# Fitting an antibody to IraM

A lone glutamate sits in a loop of the anti-adapter protein IraM from Enterobacteriaceae, at a site otherwise rich in nonpolar side chains. Here an antibody Fv directed at that site is mutated step by step. Every structure and outcome comes from a prediction model, and nothing has been measured at the bench.

The target: MTWKIIDSLASPDTGTYFSIAQTSKNLKLILWCKGDYFLRQGNAFLTGELGLFVDGKLRNISVIHASPYNAKLWQNLLKKTDCPGNTRDFVTPCPKDKKCRFALCPFGLKPYQPKSSEPPCTPTALRFSPPQP

The starting antibody: VH: QVQLVQSGAEVKKPGASVKVSCKASGYTFTNHGIHWVRQAPGQGLEWMGYIRSSSGKTKYAQNFQDRVTMTRDTSISTAYMELSRLRSDDTAVYYCARLSGNPVIIPGFVYWGQGTTVTVSS VL: DIVMSQSPSSLSASVGDRVTITCKSSQSLVSSFSGSNYLAWYQQKPGKSPKLLIYWVSYLESGVPDRFSGSGSGTDFTLTISSLQPEDFATYYCQQYYSGYTFGQGTKLEIK

Predicted complex (target, then binder):
């Protein structure tokens, strides 16, 4: 089953992102992801226990949560994630630079910045109990 | 085509152990975990646990945690469930099952073995 | 553990009937993040393995006929068969996957 990425939103304050994924079975999901690979519009992936194979390559993507698409949720995520790249406002220097948790900018607006060993945080406004595998 | 084929029926006495096998075919075995679900006669389904085929890491339901052991042999694409210290209320059909894909992305058990009847009687 | 309760335990119906089966969970199955509910339905015929019908309350698995539908939210969920066919006589289970996996006790649907 092949999935295609329709859109993505970076969340700088958590170093995580959200993607709309759709399959040929007319199933459309919002994925909450972390890792060193940012899923973009036009990417295709296959899923398995090891993770996501994006365009034939296993990528370091951990899916934190998945659910059916909800337009109001997506609009809310756009507002709350507050990354200039999400709205194509490519301003330099990036106004999120000091607080951005991404080591590699999803939109290429700044060079690689090694992270401390401090774990990523989850926004306090996002609360859920995910399914246990 | 994905297929899960289980070992045959077993008759056991209380206090014994049973080991049920589940041979997988039609997919890359290490890409998906194997779940175990049982069904007592005339009763509903009860999830027992999960083994990750790639690593062999397990998670067991609380009710089975001290009596169940799940293993796998990747060289023959086979998962195993062993239940020890059997009681008469362990009489059930035991199924292996697999999810459609990544457990977070695609929920639900789509692929099932044919079931293995285990009868525990004195 | 999340307890799943189905009603009725059994029912008799004729081909062509509209059938409704309910499922209640001991706690909410709603993701506070997405508003989605972690509820699936399975069909099982005697001597056969369970078959996934519906996931996320209302999404039909591939190959499942349109006469099957699901609804509900929070703790209360419903499976509906709009026009019963001979092959639909079976036992139906709801299942939560919000925290672990728990099945309802089943609803047996018999031919009248």
């Amino acid at each position: 089953m092949t999935w295609k990425i329709i859109d993505s939103l970076a969340s700088p304050d958590t170093g995580t992102y959200f993607s709309i994924a759709q399959t040929s079975k007319n199933l459309k999901l919002i994925l909450w992801c972390k890792g060193d690979y940012f899923l973009r519009q036009g990417n295709a992936f296959l899923t398995g226990e090891l993770g996501l194979f994006v365009d034939g390559k296993l990528r370091n993507i951990s899916v934190i949560h998945a659910s059916p698409y909800n337009a109001k949720l997506w609009q809310n995520l756009l507002k709350k994630t507050d990354c200039p790249g999400n709205t194509r406002d490519f301003v330099t220097p990036c106004p999120k630079d000091k607080k951005c948790r991404f080591a590699l900018c999803p939109f290429g607006l700044k060079p690689y910045q090694p992270k401390s060993s401090e774990p990523p945080c989850t926004p306090t406004a996002l609360r859920f109990s995910p399914p246990q595998p | 085509q994905v297929q899960l084929v289980q070992s045959g029926a077993e008759v056991k006495k209380p206090g014994a152990s049973v080991k049920v096998s589940c041979k997988a075919s039609g997919y890359t075995f290490t890409n998906h975990g194997i779940h175990w679900v049982r069904q007592a006669p005339g009763q509903g389904l009860e999830w027992m646990g999960y083994i990750r085929s790639s690593s062999g890491k397990t998670k067991y339901a609380q009710n089975f945690q001290d009596r169940v052991t799940m293993t796998r042999d990747t060289s023959i694409s086979t998962a195993y469930m062993e239940l020890s210290r059997l009681r008469s209320d362990d009489t059930a059909v035991y199924y292996c099952a697999r999810l459609s894909g990544n457990p977070v992305i695609i929920p639900g058990f789509v692929y099932w073995g044919q079931g293995t009847t285990v009868t525990v009687s004195s | 553990d999340i307890v799943m309760s189905q009603s009725p335990s059994s029912l008799s119906a004729s081909v062509g009937d509209r059938v409704t089966i309910t499922c209640k969970s001991s706690q909410s199955l709603v993701s506070s993040f997405s508003g989605s509910n972690y509820l699936a339905w399975y069909q099982q015929k005697p001597g056969k393995s369970p078959k996934l019908l519906i996931y996320w309350v209302s999404y039909l698995e591939s190959g499942v006929p349109d006469r099957f539908s699901g609804s509900g939210s929070g703790t209360d969920f419903t499976l509906t068969i709009s026009s019963l066919q001979p092959e639909d006589f079976a036992t139906y289970y709801c299942q939560q996957y919000y925290s672990g996996y728990t099945f309802g006790q089943g609803t047996k649907l018999e031919i009248k």

Heavy and light chain residues carry the prefixes H: and L:, and target residues carry none. Numbering is sequential along each chain.

At the start, the glutamate, E49, forms a salt bridge with H:R52 and hydrogen bonds with heavy chain backbone. CDR-H3 lies against W3, T47 and V63, while L:F33 nestles among F18, W32, H65, L73 and L77. Each variant is made from the best design so far and compared with it.

## 1. What do H:N31R and L:Y97M do?

The pair is computed to be unfavorable. H:N31 makes a backbone hydrogen bond with E49, and L:Y97 only grazes P131. The variant cannot be placed reliably, so the cause stays open and the starting design stands.

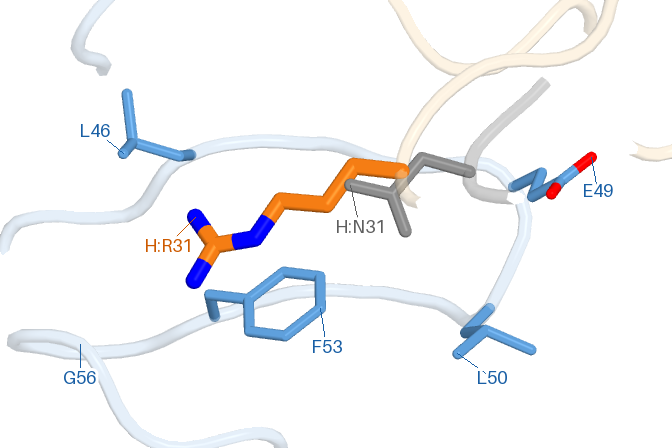
H:N31R near E49, L50 and F53, with the old side chain gray, the new one orange and target residues blue. Each close-up shows one of several predicted models, with close polar atoms joined by dashes; a bond that most other predictions lack is treated as absent in the text.

## 2. How do H:V104F, H:I106D and L:G100P fare?

They underperform badly in silico and are dropped. The original H:V104 rests on V63 and H65, H:I106 rests on M1 and W3, and L:G100 brushes Q132. Bulk, charge and backbone rigidity change together, with no trustworthy pose to separate them.

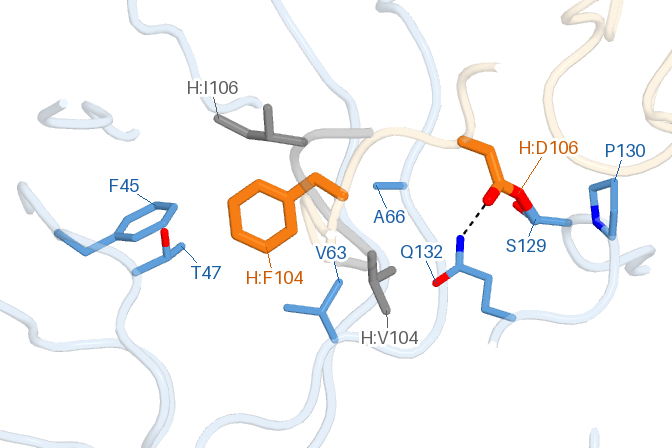
H:V104F and H:I106D with F45, T47, V63 and A66.

## 3. What about H:N102Q and H:V104L?

This variant comes out far ahead in the prediction and becomes the best design so far. H:Q102 still touches T47, but also reaches G51 and L52 and hydrogen bonds to the G48 backbone. H:L104 keeps V63 and exchanges H65 for I64 and P131.

The pose shifts: H:I105 gains L31 and F45, and E49 trades backbone bonds from CDR-H1 for a salt bridge with H:R98. Longer side chains of similar chemistry may fill the site better, though neither mutation can be credited alone.

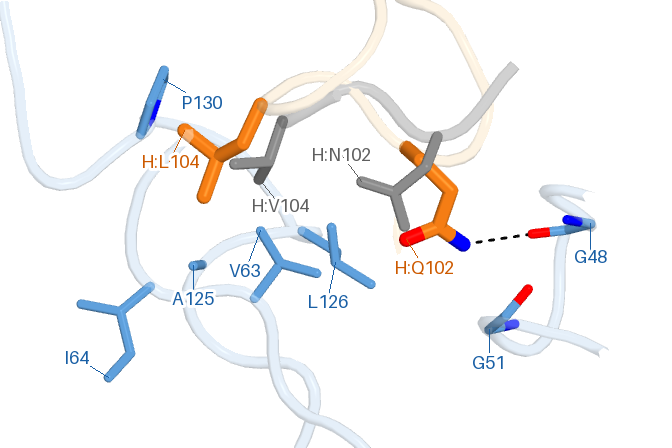
H:N102Q and H:V104L with G48, G51, V63 and I64.

## 4. What follows from H:Y50R, H:I51F and L:S36R?

The result is a much poorer predicted binder and is discarded. Neither heavy chain position has a steady target contact beforehand, while L:S36 lies against P68. Arginine might crowd that spot, but the modelled complex is too uncertain to tell.

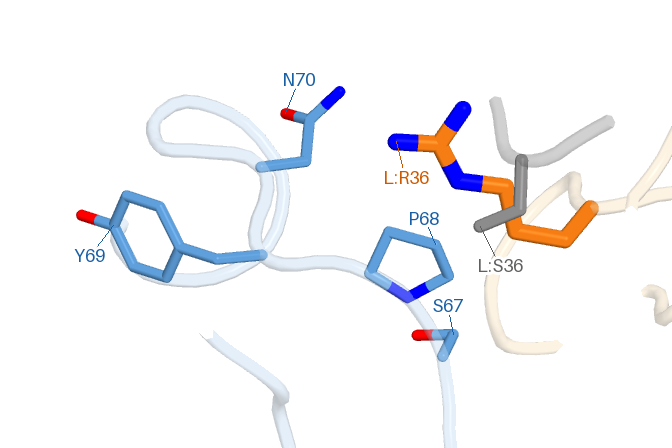
L:S36R beside S67, P68, Y69 and N70.

## 5. Where do H:I105L, L:W56Y and L:L60I lead?

They finish about level in the prediction and are not kept. H:L105 stays among W3, L31, F45 and V63, swapping T47 for L29. L:Y56 keeps S67 and P68, loses L29 and hydrogen bonds to the A66 backbone. L:I60 gives up faint contacts with M1 and L27. Although the pose shifts, these conservative replacements appear to do much the same job.

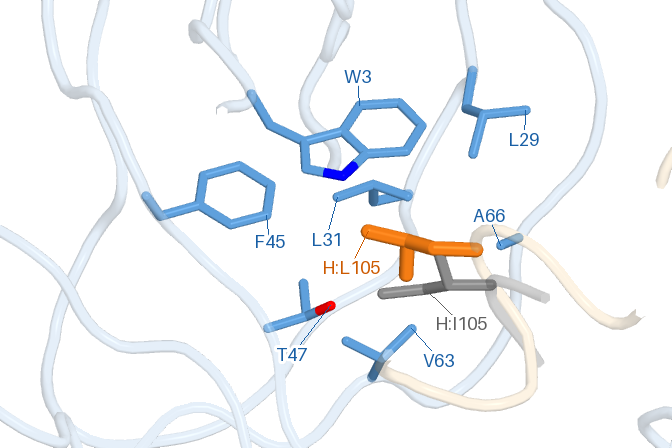
H:I105L among W3, L29, L31, F45 and V63.

## 6. How do H:S100A, H:I106N and L:S36A compare?

They outperform the best design so far in silico, and all three carry forward. Where H:I106 only skims T47, H:N106 hydrogen bonds to it. H:A100, like the serine before it, has no steady target contact, and L:A36 eases away from P68.

A polar partner plausibly suits the T47 hydroxyl. However, the pose also moves, restoring the H:N31 bond to E49 and losing the H:R98 salt bridge, so the gain has no single clear source.

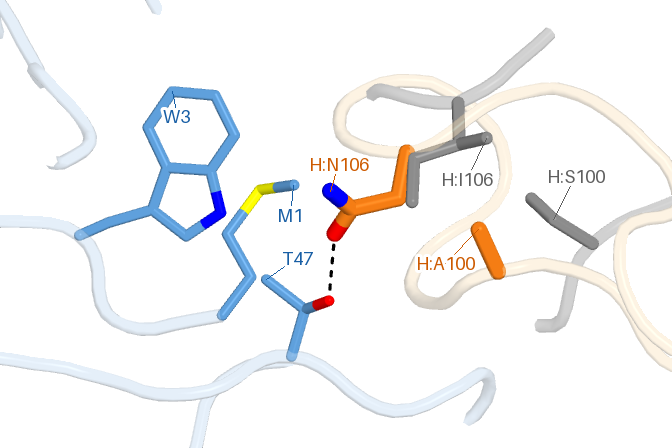
H:I106N and H:S100A with M1, W3 and T47.

## 7. What does L:Y101P change?

This mutation is expected to hurt severely, so the tyrosine stays. L:Y101 leans on P133, whereas the proline has no lasting target contact. Aromatic rings pack well against proline, and losing that pairing probably matters. The new residue could also distort CDR-L3.

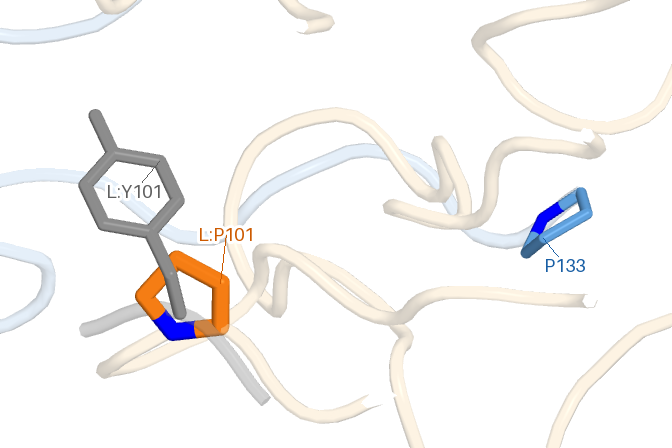
L:Y101P next to P133.

## 8. What happens with H:N31K, L:F33E and L:S62W?

The variant falls far behind in the prediction and is set aside. H:K31 loses the asparagine's contacts with E49 and F53. L:E33 leaves the pocket lined by F18, W32, L73 and L77, touching only R127 and F128. In the shifted pose, L:W62 finds a new contact with M1. A carboxylate is a poor match for a greasy pocket, making L:F33E a likely contributor, though it is not tested alone.

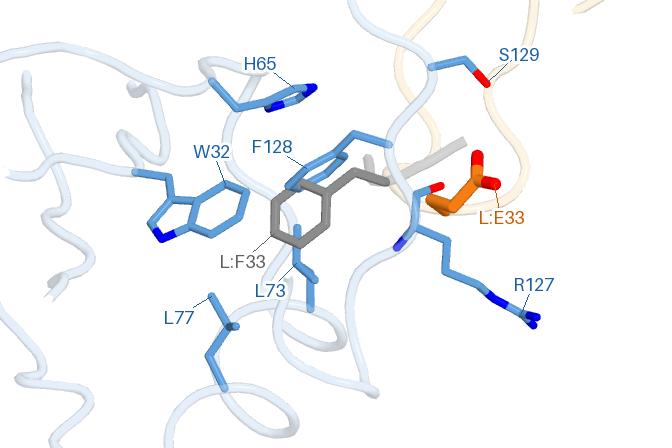
L:F33E with W32, L73, L77, R127 and F128.

## 9. What comes of H:L104F, L:S31L and L:F33Y?

Together they are computed to be strongly unfavorable, and none is retained. H:F104 gains A66 but loses V63 and P133. L:L31 still touches H65 but cannot make the serine's hydrogen bond. L:Y33 loses F18, W32 and L77, perhaps because its hydroxyl fits poorly there. The bond from L:Y38 to H65 also disappears, so several losses could share the blame.

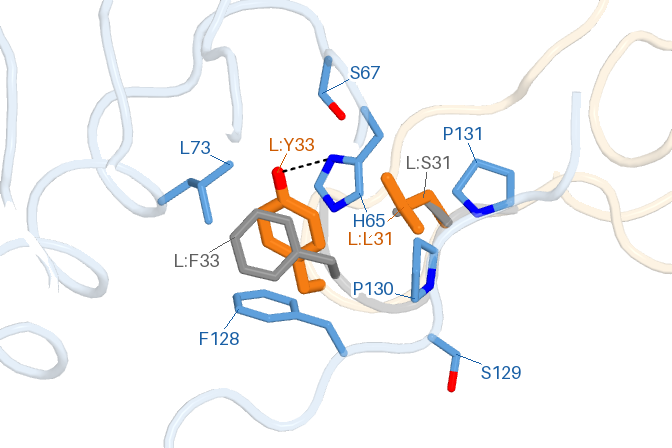
L:F33Y and L:S31L around H65, L73 and F128.

## 10. What is the effect of H:N106E?

It gives a better predicted binder, which becomes the best design so far. H:E106 keeps the hydrogen bond to T47 and adds packing against M1, W3 and T47, while H:P103 gains P133. The benefit belongs to this one mutation. Glutamate's extra methylene probably lets it lie along nonpolar neighbors while its tip still accepts the bond.

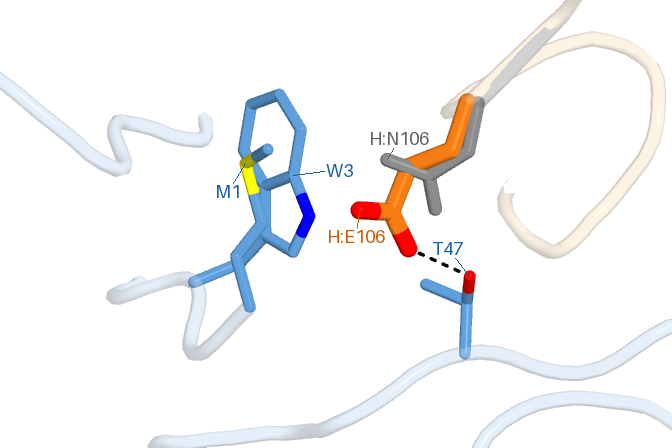
H:N106E with M1, W3 and T47.

## 11. How do H:K57N, H:Q102W and H:E106D play out?

They underperform by a wide margin in silico and are left behind. H:K57N involves no steady target contact before or after. H:W102 spreads onto E49 and G51 but loses its backbone bond to T47. The shorter H:D106 hydrogen bonds to W3 and T47 but misses M1. Meanwhile H:L104 comes off V63 and H65, suggesting that the bulky indole may displace the loop.

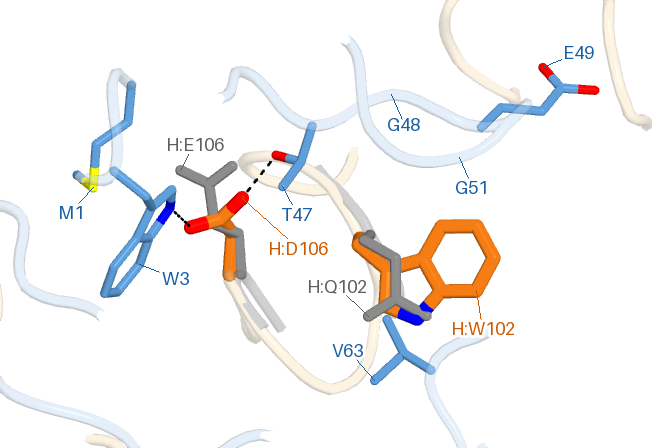
H:Q102W and H:E106D with M1, W3, T47, E49 and V63.

## 12. What about H:P103L, H:E106L and L:Y97I?

This set is expected to hurt greatly and is not adopted. Beforehand, H:P103 touches E49 and P133, H:E106 hydrogen bonds to T47, and L:Y97 just reaches P133. Leucine offers neither proline's rigidity nor glutamate's polar tip, but without a dependable pose those explanations remain guesses.

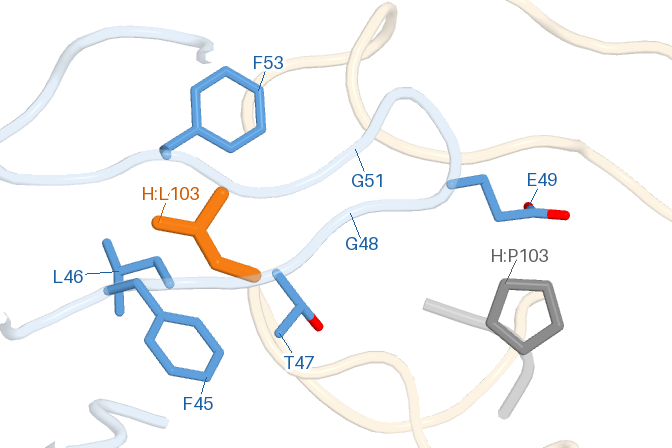
H:P103L near T47, G48 and E49, with the variant laid onto the earlier design's pose.

## 13. What do H:N31D and H:L104F bring?

They come out far behind in the prediction, leaving the best design so far unchanged. H:D31 preserves the contacts with E49 and F53. H:F104 keeps V63 and P131 but trades H65 and P133 for I64, A66 and P130. L:Y98 also loses its packing on P131 and its bonds to S129 and Q132. The larger ring may disturb the target's tail, although the added charge of H:D31 cannot be ruled out.

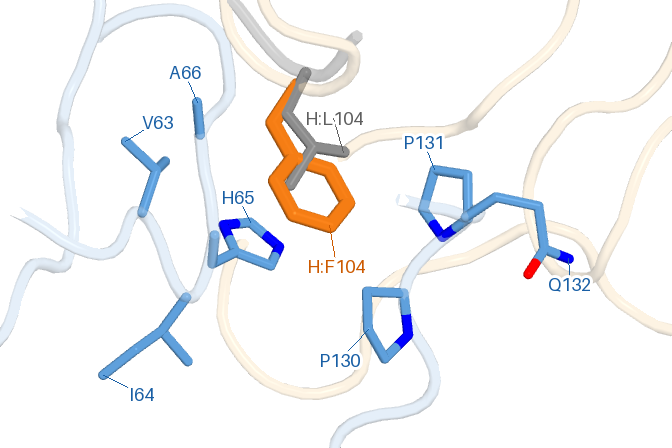
H:L104F among V63, H65, A66, P130 and P131.

## 14. How do H:G101V and L:S99N fare?

They make a far poorer predicted binder and are rejected. H:V101 presses against T47, G48 and E49, which the glycine hardly meets, and L:N99 loses the serine's slight touch on Q132. The pose shifts, and H:N31 loses E49 and F53, though other contacts appear. The valine may be acting as a wedge where there is little room.

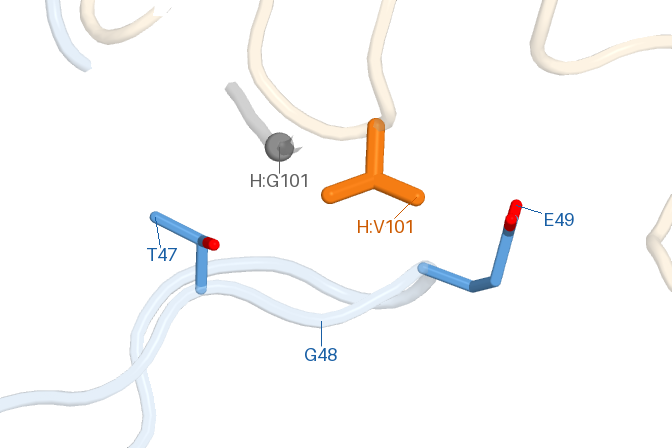
H:G101V beside T47, G48 and E49.

## 15. What happens with H:I105Y, L:Y38A and L:G100E?

The combination is computed to be highly unfavorable and is not kept. H:I105 ordinarily sits among W3, L29, L31, L52 and V63. L:Y38 hydrogen bonds to H65 and the A66 backbone, and L:G100 pairs backbones with Q132. Crowding the hydrophobic patch or deleting the tyrosine's bonds could each be costly, but no reliable pose emerges to show it.

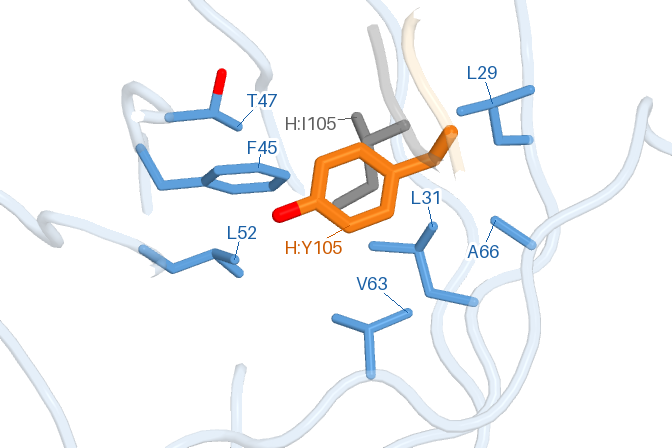
H:I105Y with L29, L31, F45, L52 and V63.

## What does IraM want from a binder?

The best design overall is variant 10, which carries H:S100A, H:N102Q, H:V104L, H:I106E and L:S36A. It comes out far ahead of the start in the prediction, with a confidently modelled interface.

Its sequence: VH: QVQLVQSGAEVKKPGASVKVSCKASGYTFTNHGIHWVRQAPGQGLEWMGYIRSSSGKTKYAQNFQDRVTMTRDTSISTAYMELSRLRSDDTAVYYCARLAGQPLIEPGFVYWGQGTTVTVSS VL: DIVMSQSPSSLSASVGDRVTITCKSSQSLVSSFSGANYLAWYQQKPGKSPKLLIYWVSYLESGVPDRFSGSGSGTDFTLTISSLQPEDFATYYCQQYYSGYTFGQGTKLEIK

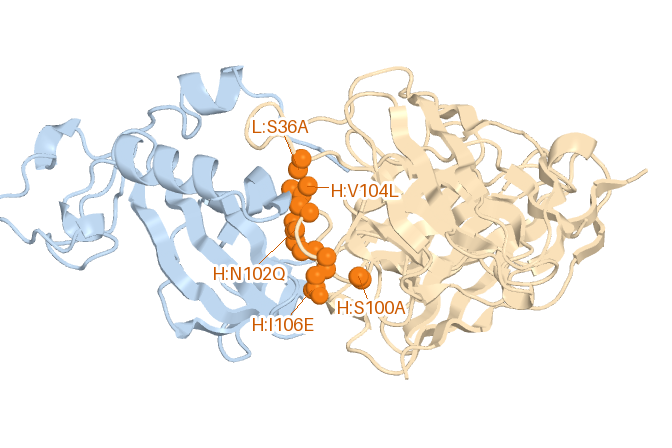
The final complex, with IraM pale blue, the antibody pale orange and side chains that differ from the start as orange spheres.

The predictions favor a CDR-H3 that mixes aliphatic and long polar side chains. H:L104 covers V63, H65 and the tail prolines, and H:I105 fills the patch around W3 and L31, where leucine also seems tolerated. H:Q102 and H:E106 engage T47, and the glutamate is the only improvement shown in isolation. Nearby, H:N31, H:G33 and H:H35 hold E49 through hydrogen bonds, with no salt bridge in the final model.

On the light chain, the predictions favor keeping the aromatics: L:F33 in its nonpolar pocket, L:Y38 at H65, L:W56 and L:Y59 over P68, and L:Y98 and L:Y101 along the tail.

The clearest thing to avoid is proline in place of L:Y101. Variants that replace L:F33 with something more polar, add bulk at H:G101 or put aromatic rings at H:Q102, H:L104 or H:I105 also fall far behind. Those mutations always come with others, so the warning is less certain, but the predictions favor modest gains in reach over large gains in bulk.